Substitutions in an antibody Fv against a molybdopterin synthase sulfur carrier subunit

The target is the molybdopterin synthase sulfur carrier subunit from Actinomycetes, or possibly one domain of it.

Target sequence: MKTVQTTETAVVTLTVRYFAAAKAAAGTAEEQLEVPAGATIDEALAAARSRHDTEFARVLERCSFLLDEVAVRDKSQVVHEGATLDVLPPFAGG

Starting Fv, with the heavy (H:) and light (L:) chains each numbered sequentially: VH: QVQLQQSDAELVKPGASVKISCKASGYTLTDYWIHWAKQKPEQGLEWIGYIDSYNGEAKYNEKFKGKATLTADKSSSTAYMQLNSLTSEDSAVYFCKREDGLHWGQGTTLTVSS VL: DIQMTQSPASLSVSVGETVTITCRASENIYRGLAWYQQKQGKSPQLLVYAASFLADGVPSRFSGSGSGTQYSLKINSLQSEDFGSYYCQHEYDAPYTFGGGTRLEIK

This is the structural model for those sequences.
Amino acid sequence: MKTVQTTETAVVTLTVRYFAAAKAAAGTAEEQLEVPAGATIDEALAAARSRHDTEFARVLERCSFLLDEVAVRDKSQVVHEGATLDVLPPFAGG
Amino acid sequence: QVQLQQSDAELVKPGASVKISCKASGYTLTDYWIHWAKQKPEQGLEWIGYIDSYNGEAKYNEKFKGKATLTADKSSSTAYMQLNSLTSEDSAVYFCKREDGLHWGQGTTLTVSS
Amino acid sequence: DIQMTQSPASLSVSVGETVTITCRASENIYRGLAWYQQKQGKSPQLLVYAASFLADGVPSRFSGSGSGTQYSLKINSLQSEDFGSYYCQHEYDAPYTFGGGTRLEIK
């Protein structure tokens, strides 16, 4: 008798905030992205690239990232609903 | 190892021009933007502008438009800043730096004196 | 343009003391702020990026904090090599202005 409800909507919304060269290349300080639930940081960055030109893609290749103010070491990490992804100048922090 | 090597100190007369160089080694110049800053002891550091070393586009602090011209030469791995119509107010140490802030040139002292 | 107000302008302290230097931005810079140390006659060296992250090789006695318009650099248990000048710089939007600097001197 138990009905199993499956949620078919599977998007999360994140804020991407741009700094320095990334802000100049993006042409905006921040934007909201909708990505599939379970999407990785790499997949979120791919979605951001698809909204922008080749110069943005070049700048993005060298950027450093924070997810909710935590340094990103592994871009296979999943993004959650309401996350903030900061796109910063390249840092050779290891 | 990454290094930004700047040209030697300059002593020049008012009204002259100078071109300060910033030679990159240990990385590919076109992979990063180069920023420039001015430092007078009593005024601290001022941001002058950057050059996108890949496409040659520059952005300037409004205070330095017409005073400074930023260029880059891919073949010599060198960024340049030309300063025109020099006055005593232009006497300072000038730095180049890579956009990430991790690598600065050693500074070039400019003295403008009659 | 975003203005950076840094304080104090100078500070005379002893080895072993704790020091706090502040920067206030004229508008929100969303933690896009770096701290630099500059020794006499040398180029600046990066201490902190993104308000609170230490650059590689920077001793853990340094820490950065803040958000919005208010930011701080703290030096715990000051060492003799920490004397010199300190600058904040925002990296949010051009012009990327610096704070006026703080000269940290031995008492």

Every structure and outcome here is a computed prediction, and none comes from a laboratory measurement.

Problem: I'm worried that L:p.Tyr92Leu might wreck binding. Should I be?

Solution: Yes, binding is predicted to be far worse than in the starting design, our initial reference. L:Tyr92, in CDR-L3, rests against the target's Phe19 and Lys23. With leucine there, the complex cannot be modelled reliably, so there are no new contacts to read. A broad ring can cover both a phenyl group and the carbon stem of a lysine, which a shorter, branched side chain probably cannot do.

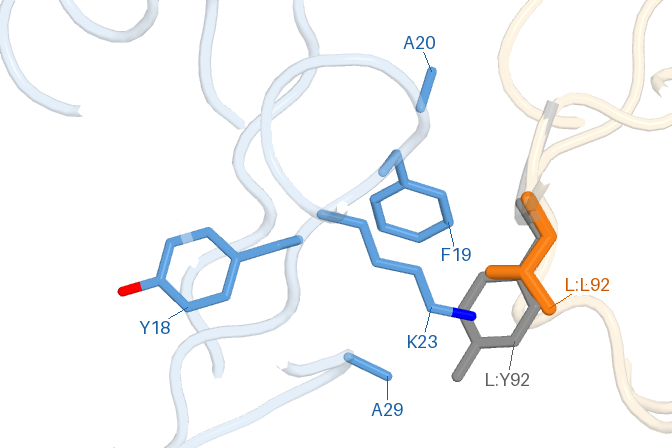
L:p.Tyr92Leu near the target's Phe19, Ala20 and Lys23, with the old side chain gray, the new one orange and target residues blue. Only one of the repeated predictions is pictured each time, with dashes for its possible hydrogen bonds; some don't hold up in repeat predictions, and the text doesn't count them.

Problem: Tell me whether H:p.Asp52Glu compromises binding.

Solution: It does, according to the prediction. H:Asp52, in CDR-H2, lies near the target's helical Glu55, and glutamate preserves that pairing of like charges. H:Trp33 gains a hydrogen bond to Glu55 and contact with both Glu55 and Val59, while L:Arg31 loses touch with the target's Glu69. The longer acid may be harder to accommodate beside another acid, and the added contacts do not make up the difference.

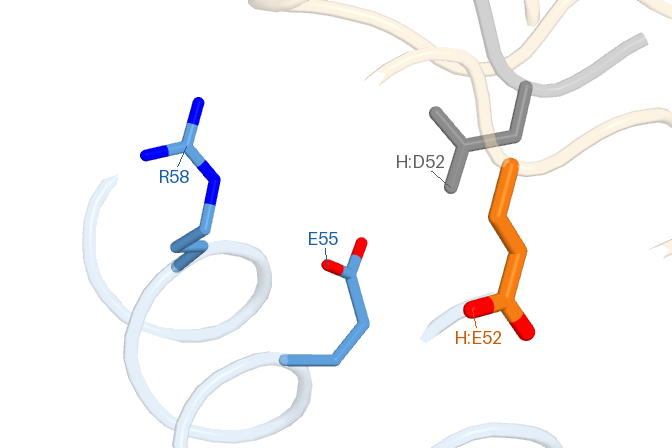
H:p.Asp52Glu with the target's Glu55 and Arg58.

Problem: How does L:p.Tyr92Ile alter the interaction between binder and target?

Solution: The predicted interaction is greatly diminished. The tyrosine that covers the target's Phe19 and Lys23 is gone, and no dependable arrangement of the complex emerges. Isoleucine fares like leucine, suggesting that hydrophobicity alone cannot replace the tyrosine.

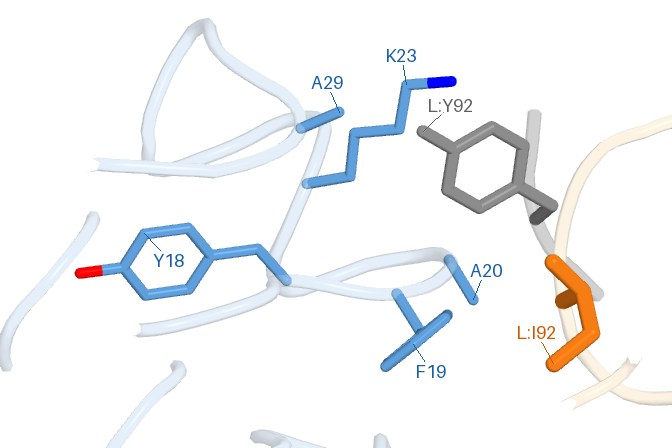
L:p.Tyr92Ile beside the target's Phe19, Ala20 and Lys23.

Problem: Should I worry that L:p.Tyr30Thr might ruin binding?

Solution: Yes, binding is predicted to worsen. In CDR-L1, L:Tyr30 lies across Arg17 and Phe19 on a target strand. Threonine still touches Phe19 but no longer reaches Arg17. Aromatic rings make good partners for arginine's flat, charged end, and losing that partnership is a likely cost.

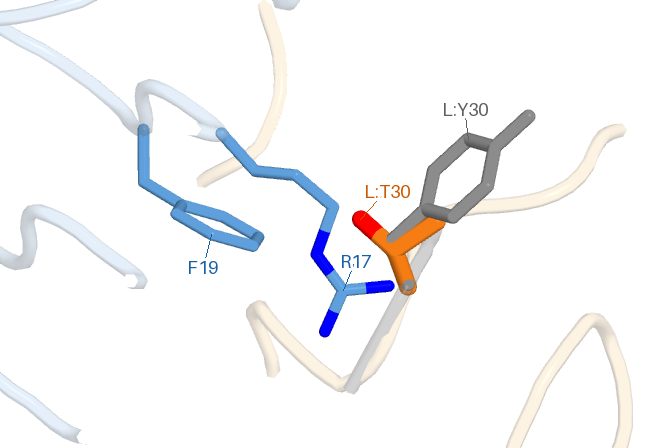
L:p.Tyr30Thr with the target's Arg17 and Phe19.

Problem: Tell me if H:p.Tyr54Lys compromises binding.

Solution: Yes, modelled binding is severely compromised. H:Tyr54, in CDR-H2, leans on Arg58 in a target helix, whereas the lysine mutant yields no trustworthy structure. The substitution removes a ring and brings a positive charge toward an arginine, so repulsion is a plausible cause.

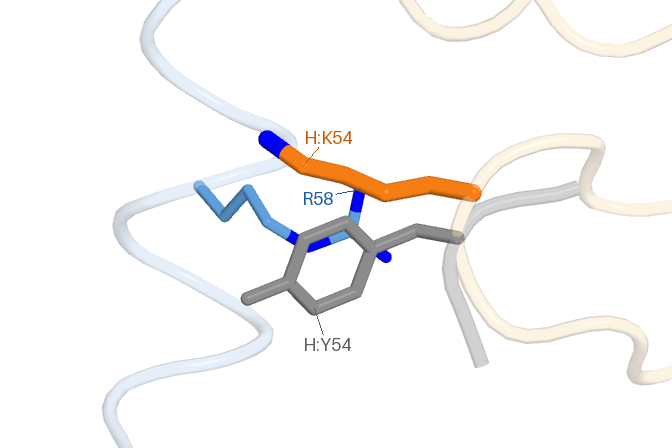
H:p.Tyr54Lys next to the target's Arg58.

Problem: State how H:p.Tyr54Glu alters the interaction.

Solution: The interaction is predicted to be enhanced. The ring's contact with the target's Arg58 gives way to a salt bridge. Elsewhere, H:Trp33 picks up the target's Val59 and Arg62, and L:Tyr49 picks up Ala92, while H:Asp100 draws away from Pro90. Set beside the lysine result, this suggests that the position needs no ring and responds to the sign of the charge. This mutant becomes the reference.

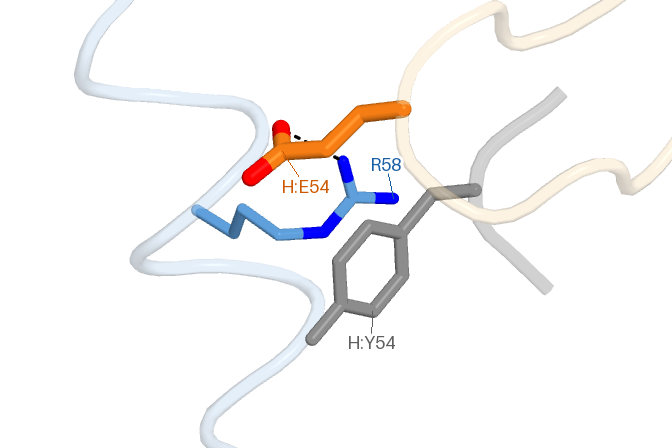
H:p.Tyr54Glu next to the target's Arg58.

Problem: I'm concerned that H:p.Trp33Leu might wreck binding. Should I be?

Solution: No, it is expected to strengthen it. H:Trp33, in CDR-H1, touches the target's Ala21, Val59 and Arg62, and leucine keeps only Arg62. H:Glu54 also trades its salt bridge with Arg58 for simple packing against that residue. The contacts do not explain the gain, though a smaller side chain may let the surrounding loops settle more comfortably. The new reference carries both H:Leu33 and H:Glu54.

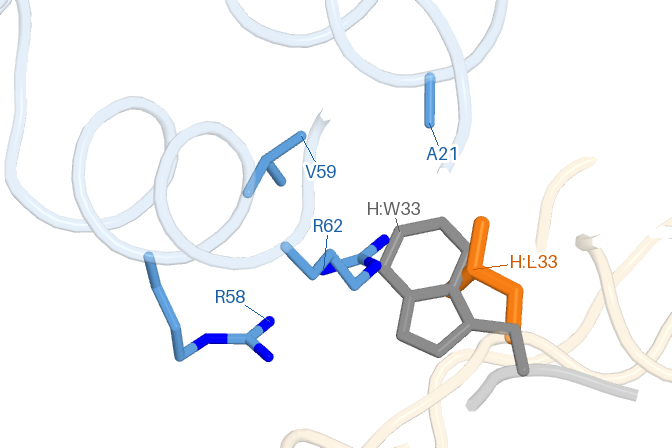
H:p.Trp33Leu among the target's Ala21, Arg58, Val59 and Arg62.

Problem: Does L:p.Tyr92Ile compromise binding in this new background?

Solution: Yes, predicted binding falls far below that of the reference. Here L:Tyr92 lies against the target's Phe19 and Lys23, and its backbone forms a hydrogen bond with the backbone of Ala20. With isoleucine, the complex again cannot be placed with any certainty. The two heavy-chain substitutions apparently do not relieve the need for this tyrosine.

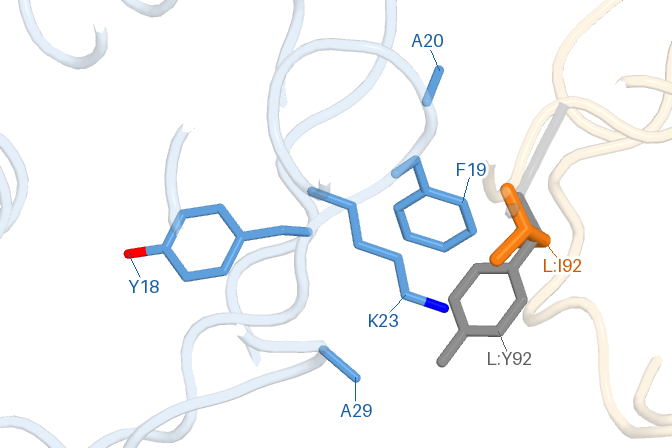
L:p.Tyr92Ile laid onto the earlier design's pose, near the target's Phe19, Ala20 and Lys23.

Problem: What does L:p.Asp93Trp do to the interaction?

Solution: It sharply diminishes the computed interaction. L:Asp93, in CDR-L3, sits against the target's helical Lys23 and forms a salt bridge with it. The tryptophan mutant has no reliable modelled complex. The substitution removes a complementary charge and adds much bulk at once, and either could be responsible.

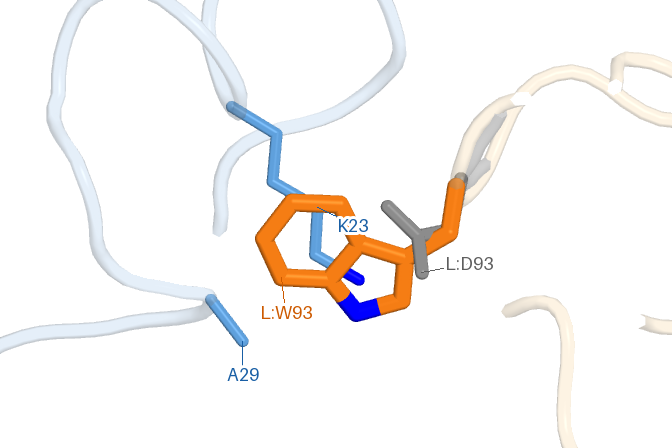
L:p.Asp93Trp laid onto the earlier design's pose, with the target's Lys23 and Ala29.

Problem: I'm worried about what L:p.Glu91Phe might do to binding. Should I be?

Solution: No, the prediction is that binding improves. In the reference, L:Glu91 of CDR-L3 contributes a hydrogen bond from its backbone to that of the target's Ala20. Phenylalanine keeps this bond and adds contact with the target's Phe19 and Pro89. Those nonpolar rings probably suit an aromatic neighbour better than a carboxylate. L:Phe91 joins the two heavy-chain substitutions in the reference.

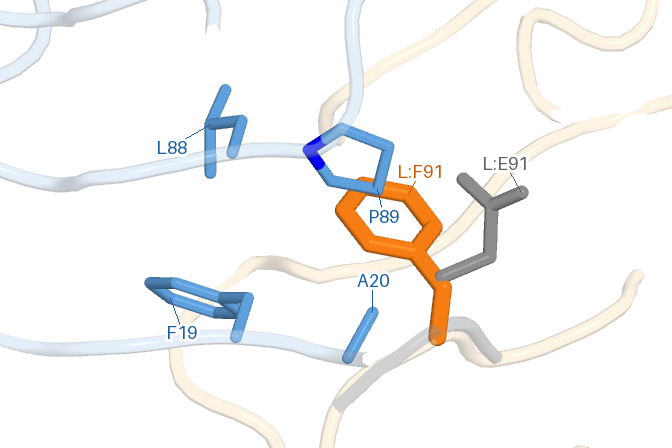
L:p.Glu91Phe among the target's Phe19, Ala20, Leu88 and Pro89.

Problem: Tell me whether L:p.Tyr96Phe compromises binding.

Solution: No, predicted binding is essentially intact. At this CDR-L3 position, either ring rests on Ala20 in a target loop, so the hydroxyl seems to add little. With no clear gain, the reference keeps its tyrosine.

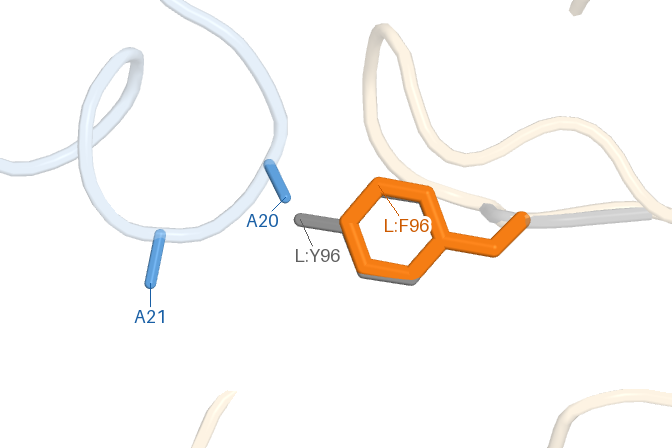
L:p.Tyr96Phe beside the target's Ala20 and Ala21.

Problem: State how H:p.Asp100Glu alters the interaction.

Solution: The modelled interaction is diminished. H:Asp100, in CDR-H3, only grazes Pro90 and Phe91 in a target loop, while the longer glutamate presses against both. More contact need not help. Pushing a carboxylate onto nonpolar rings may strip it of water without supplying a charged partner.

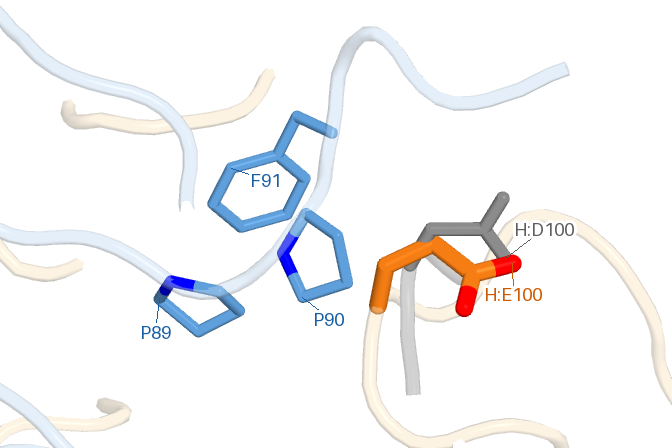
H:p.Asp100Glu with the target's Pro89, Pro90 and Phe91.

Problem: Should I fear that H:p.Tyr32Phe will wreck binding?

Solution: No, it seems to leave predicted binding about where it is. H:Tyr32, in CDR-H1, lies against the target's Pro90, and phenylalanine does the same. The ring appears to supply what this contact needs, with or without a hydroxyl. The reference is unchanged.

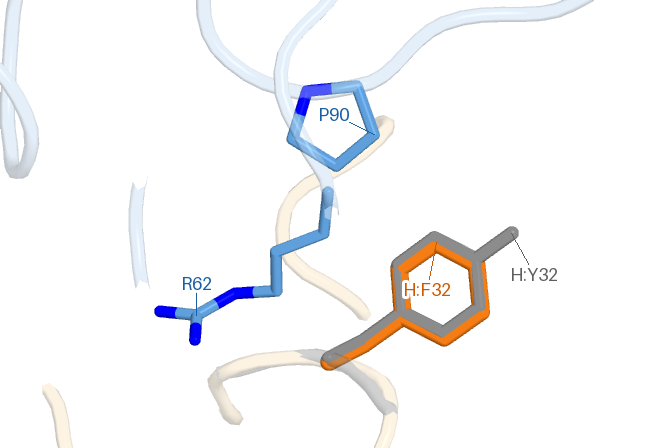
H:p.Tyr32Phe near the target's Arg62 and Pro90.

Problem: Tell me if L:p.Phe91Leu compromises binding.

Solution: Yes, and the predicted loss is large. Leucine retains the backbone hydrogen bond with the target's Ala20 but gives up the contacts with Phe19 and Pro89. Glutamate, phenylalanine and leucine all make that bond, so it cannot be what separates them. The advantage of phenylalanine probably lies in a flat ring large enough to meet both target residues.

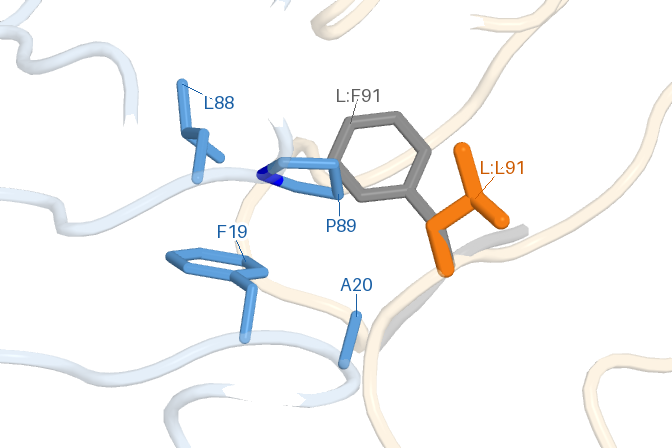
L:p.Phe91Leu among the target's Phe19, Ala20, Leu88 and Pro89.

Problem: How does H:p.Glu54Asp change the interaction?

Solution: It leaves the predicted interaction roughly unaltered. H:Glu54 lies against the target's Arg58, and aspartate keeps that contact while adding a salt bridge. The added bridge brings no clear benefit, which suggests that a negative charge near Arg58 matters more than its exact geometry. Glutamate stays in the reference.

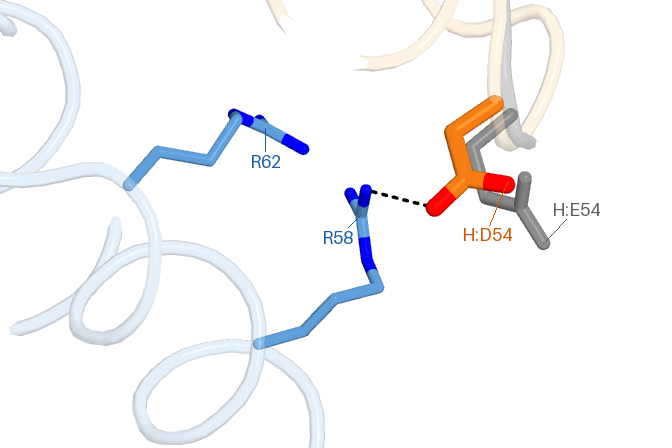
H:p.Glu54Asp with the target's Arg58 and Arg62.

Problem: I'm worried that H:p.Asp52Phe might spoil binding. Should I be?

Solution: Yes, binding is expected to weaken. In the current reference, H:Asp52 is still near the target's Glu55, but it also forms a salt bridge with Arg58. Phenylalanine removes both the like-charge pairing and the bridge, and merely brushes Arg58 and Arg62. H:Glu54 takes up a bridge to Arg58, without rescuing the mutant. Since glutamate also does worse at H:52, the position seems to prefer a side chain that is short as well as acidic.

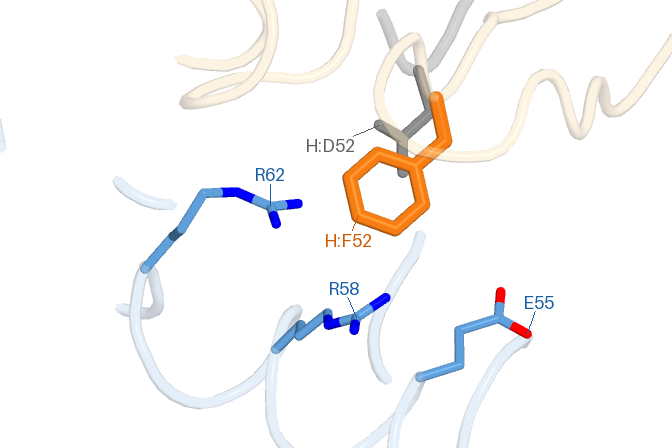
H:p.Asp52Phe facing the target's Glu55, Arg58 and Arg62.

Problem: Does L:p.Ala50Leu compromise binding?

Solution: It does, and heavily, in the prediction. L:Ala50, in CDR-L2, makes only glancing contact with Leu66 and Leu88 on the target's strands. Leucine packs against both, which looks like a good hydrophobic match, so the contacts alone do not account for the loss. There may be too little room, with the extra bulk disturbing the fit nearby.

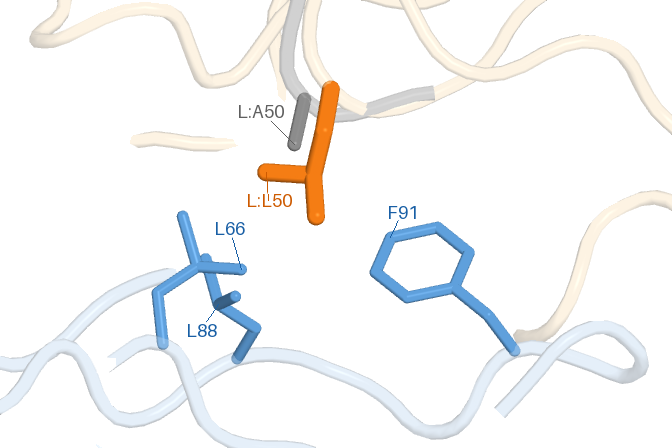
L:p.Ala50Leu near the target's Leu66, Leu88 and Phe91.

Problem: State how L:p.Phe53Leu alters the interaction.

Solution: The computed interaction stays about the same. L:Phe53, in CDR-L2, covers the target's Leu66 and Ala71, which leucine only skims. Meanwhile H:Asp100 regains contact with the target's Pro90. This ring seems far less critical than those at L:91 and L:92, but leucine offers no clear gain and is not carried forward.

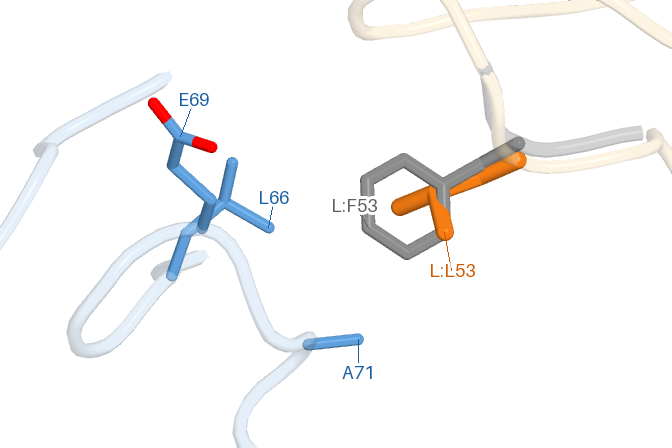
L:p.Phe53Leu with the target's Leu66, Glu69 and Ala71.

The best design overall is therefore the reference carrying H:p.Trp33Leu/H:p.Tyr54Glu/L:p.Glu91Phe. It is predicted to bind far better than the starting Fv, and its interface is modelled with confidence.

Final sequence: VH: QVQLQQSDAELVKPGASVKISCKASGYTLTDYLIHWAKQKPEQGLEWIGYIDSENGEAKYNEKFKGKATLTADKSSSTAYMQLNSLTSEDSAVYFCKREDGLHWGQGTTLTVSS VL: DIQMTQSPASLSVSVGETVTITCRASENIYRGLAWYQQKQGKSPQLLVYAASFLADGVPSRFSGSGSGTQYSLKINSLQSEDFGSYYCQHFYDAPYTFGGGTRLEIK

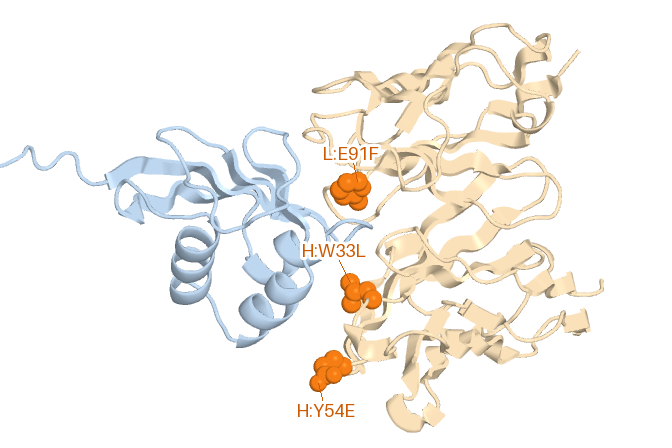
The whole final complex, with the target pale blue, the binder pale orange and the side chains that differ from the start as orange spheres.

So what does this target want from a binder? The predictions favor aromatic side chains around its Phe19: L:Phe91 reaching to Pro89, L:Tyr92 reaching to Lys23, and L:Tyr30 reaching to Arg17. The backbones of L:91 and L:92 also hydrogen-bond to the target's Ala20. Tyrosine and phenylalanine serve about equally at L:96, against Ala20, and at H:32, against Pro90, while L:53 accepts phenylalanine or leucine.

The predictions also favor acids opposite the target's basic residues: L:Asp93 at Lys23, and H:Asp52 with either acid at H:54 near Arg58. Beside the target's Arg62, leucine is preferred to tryptophan at H:33. The final model also pairs H:Glu99 with Arg62 and L:Arg31 with the target's Glu69, although no mutant tests those positions.

The changes to avoid, on these predictions, are smaller non-aromatic side chains at L:30, L:91 or L:92, a positive charge at H:54, and a bulky ring in place of the aspartate at H:52 or L:93. Longer acids at H:52 and H:100 and added bulk at L:50 are disfavored too, even though they create new contacts.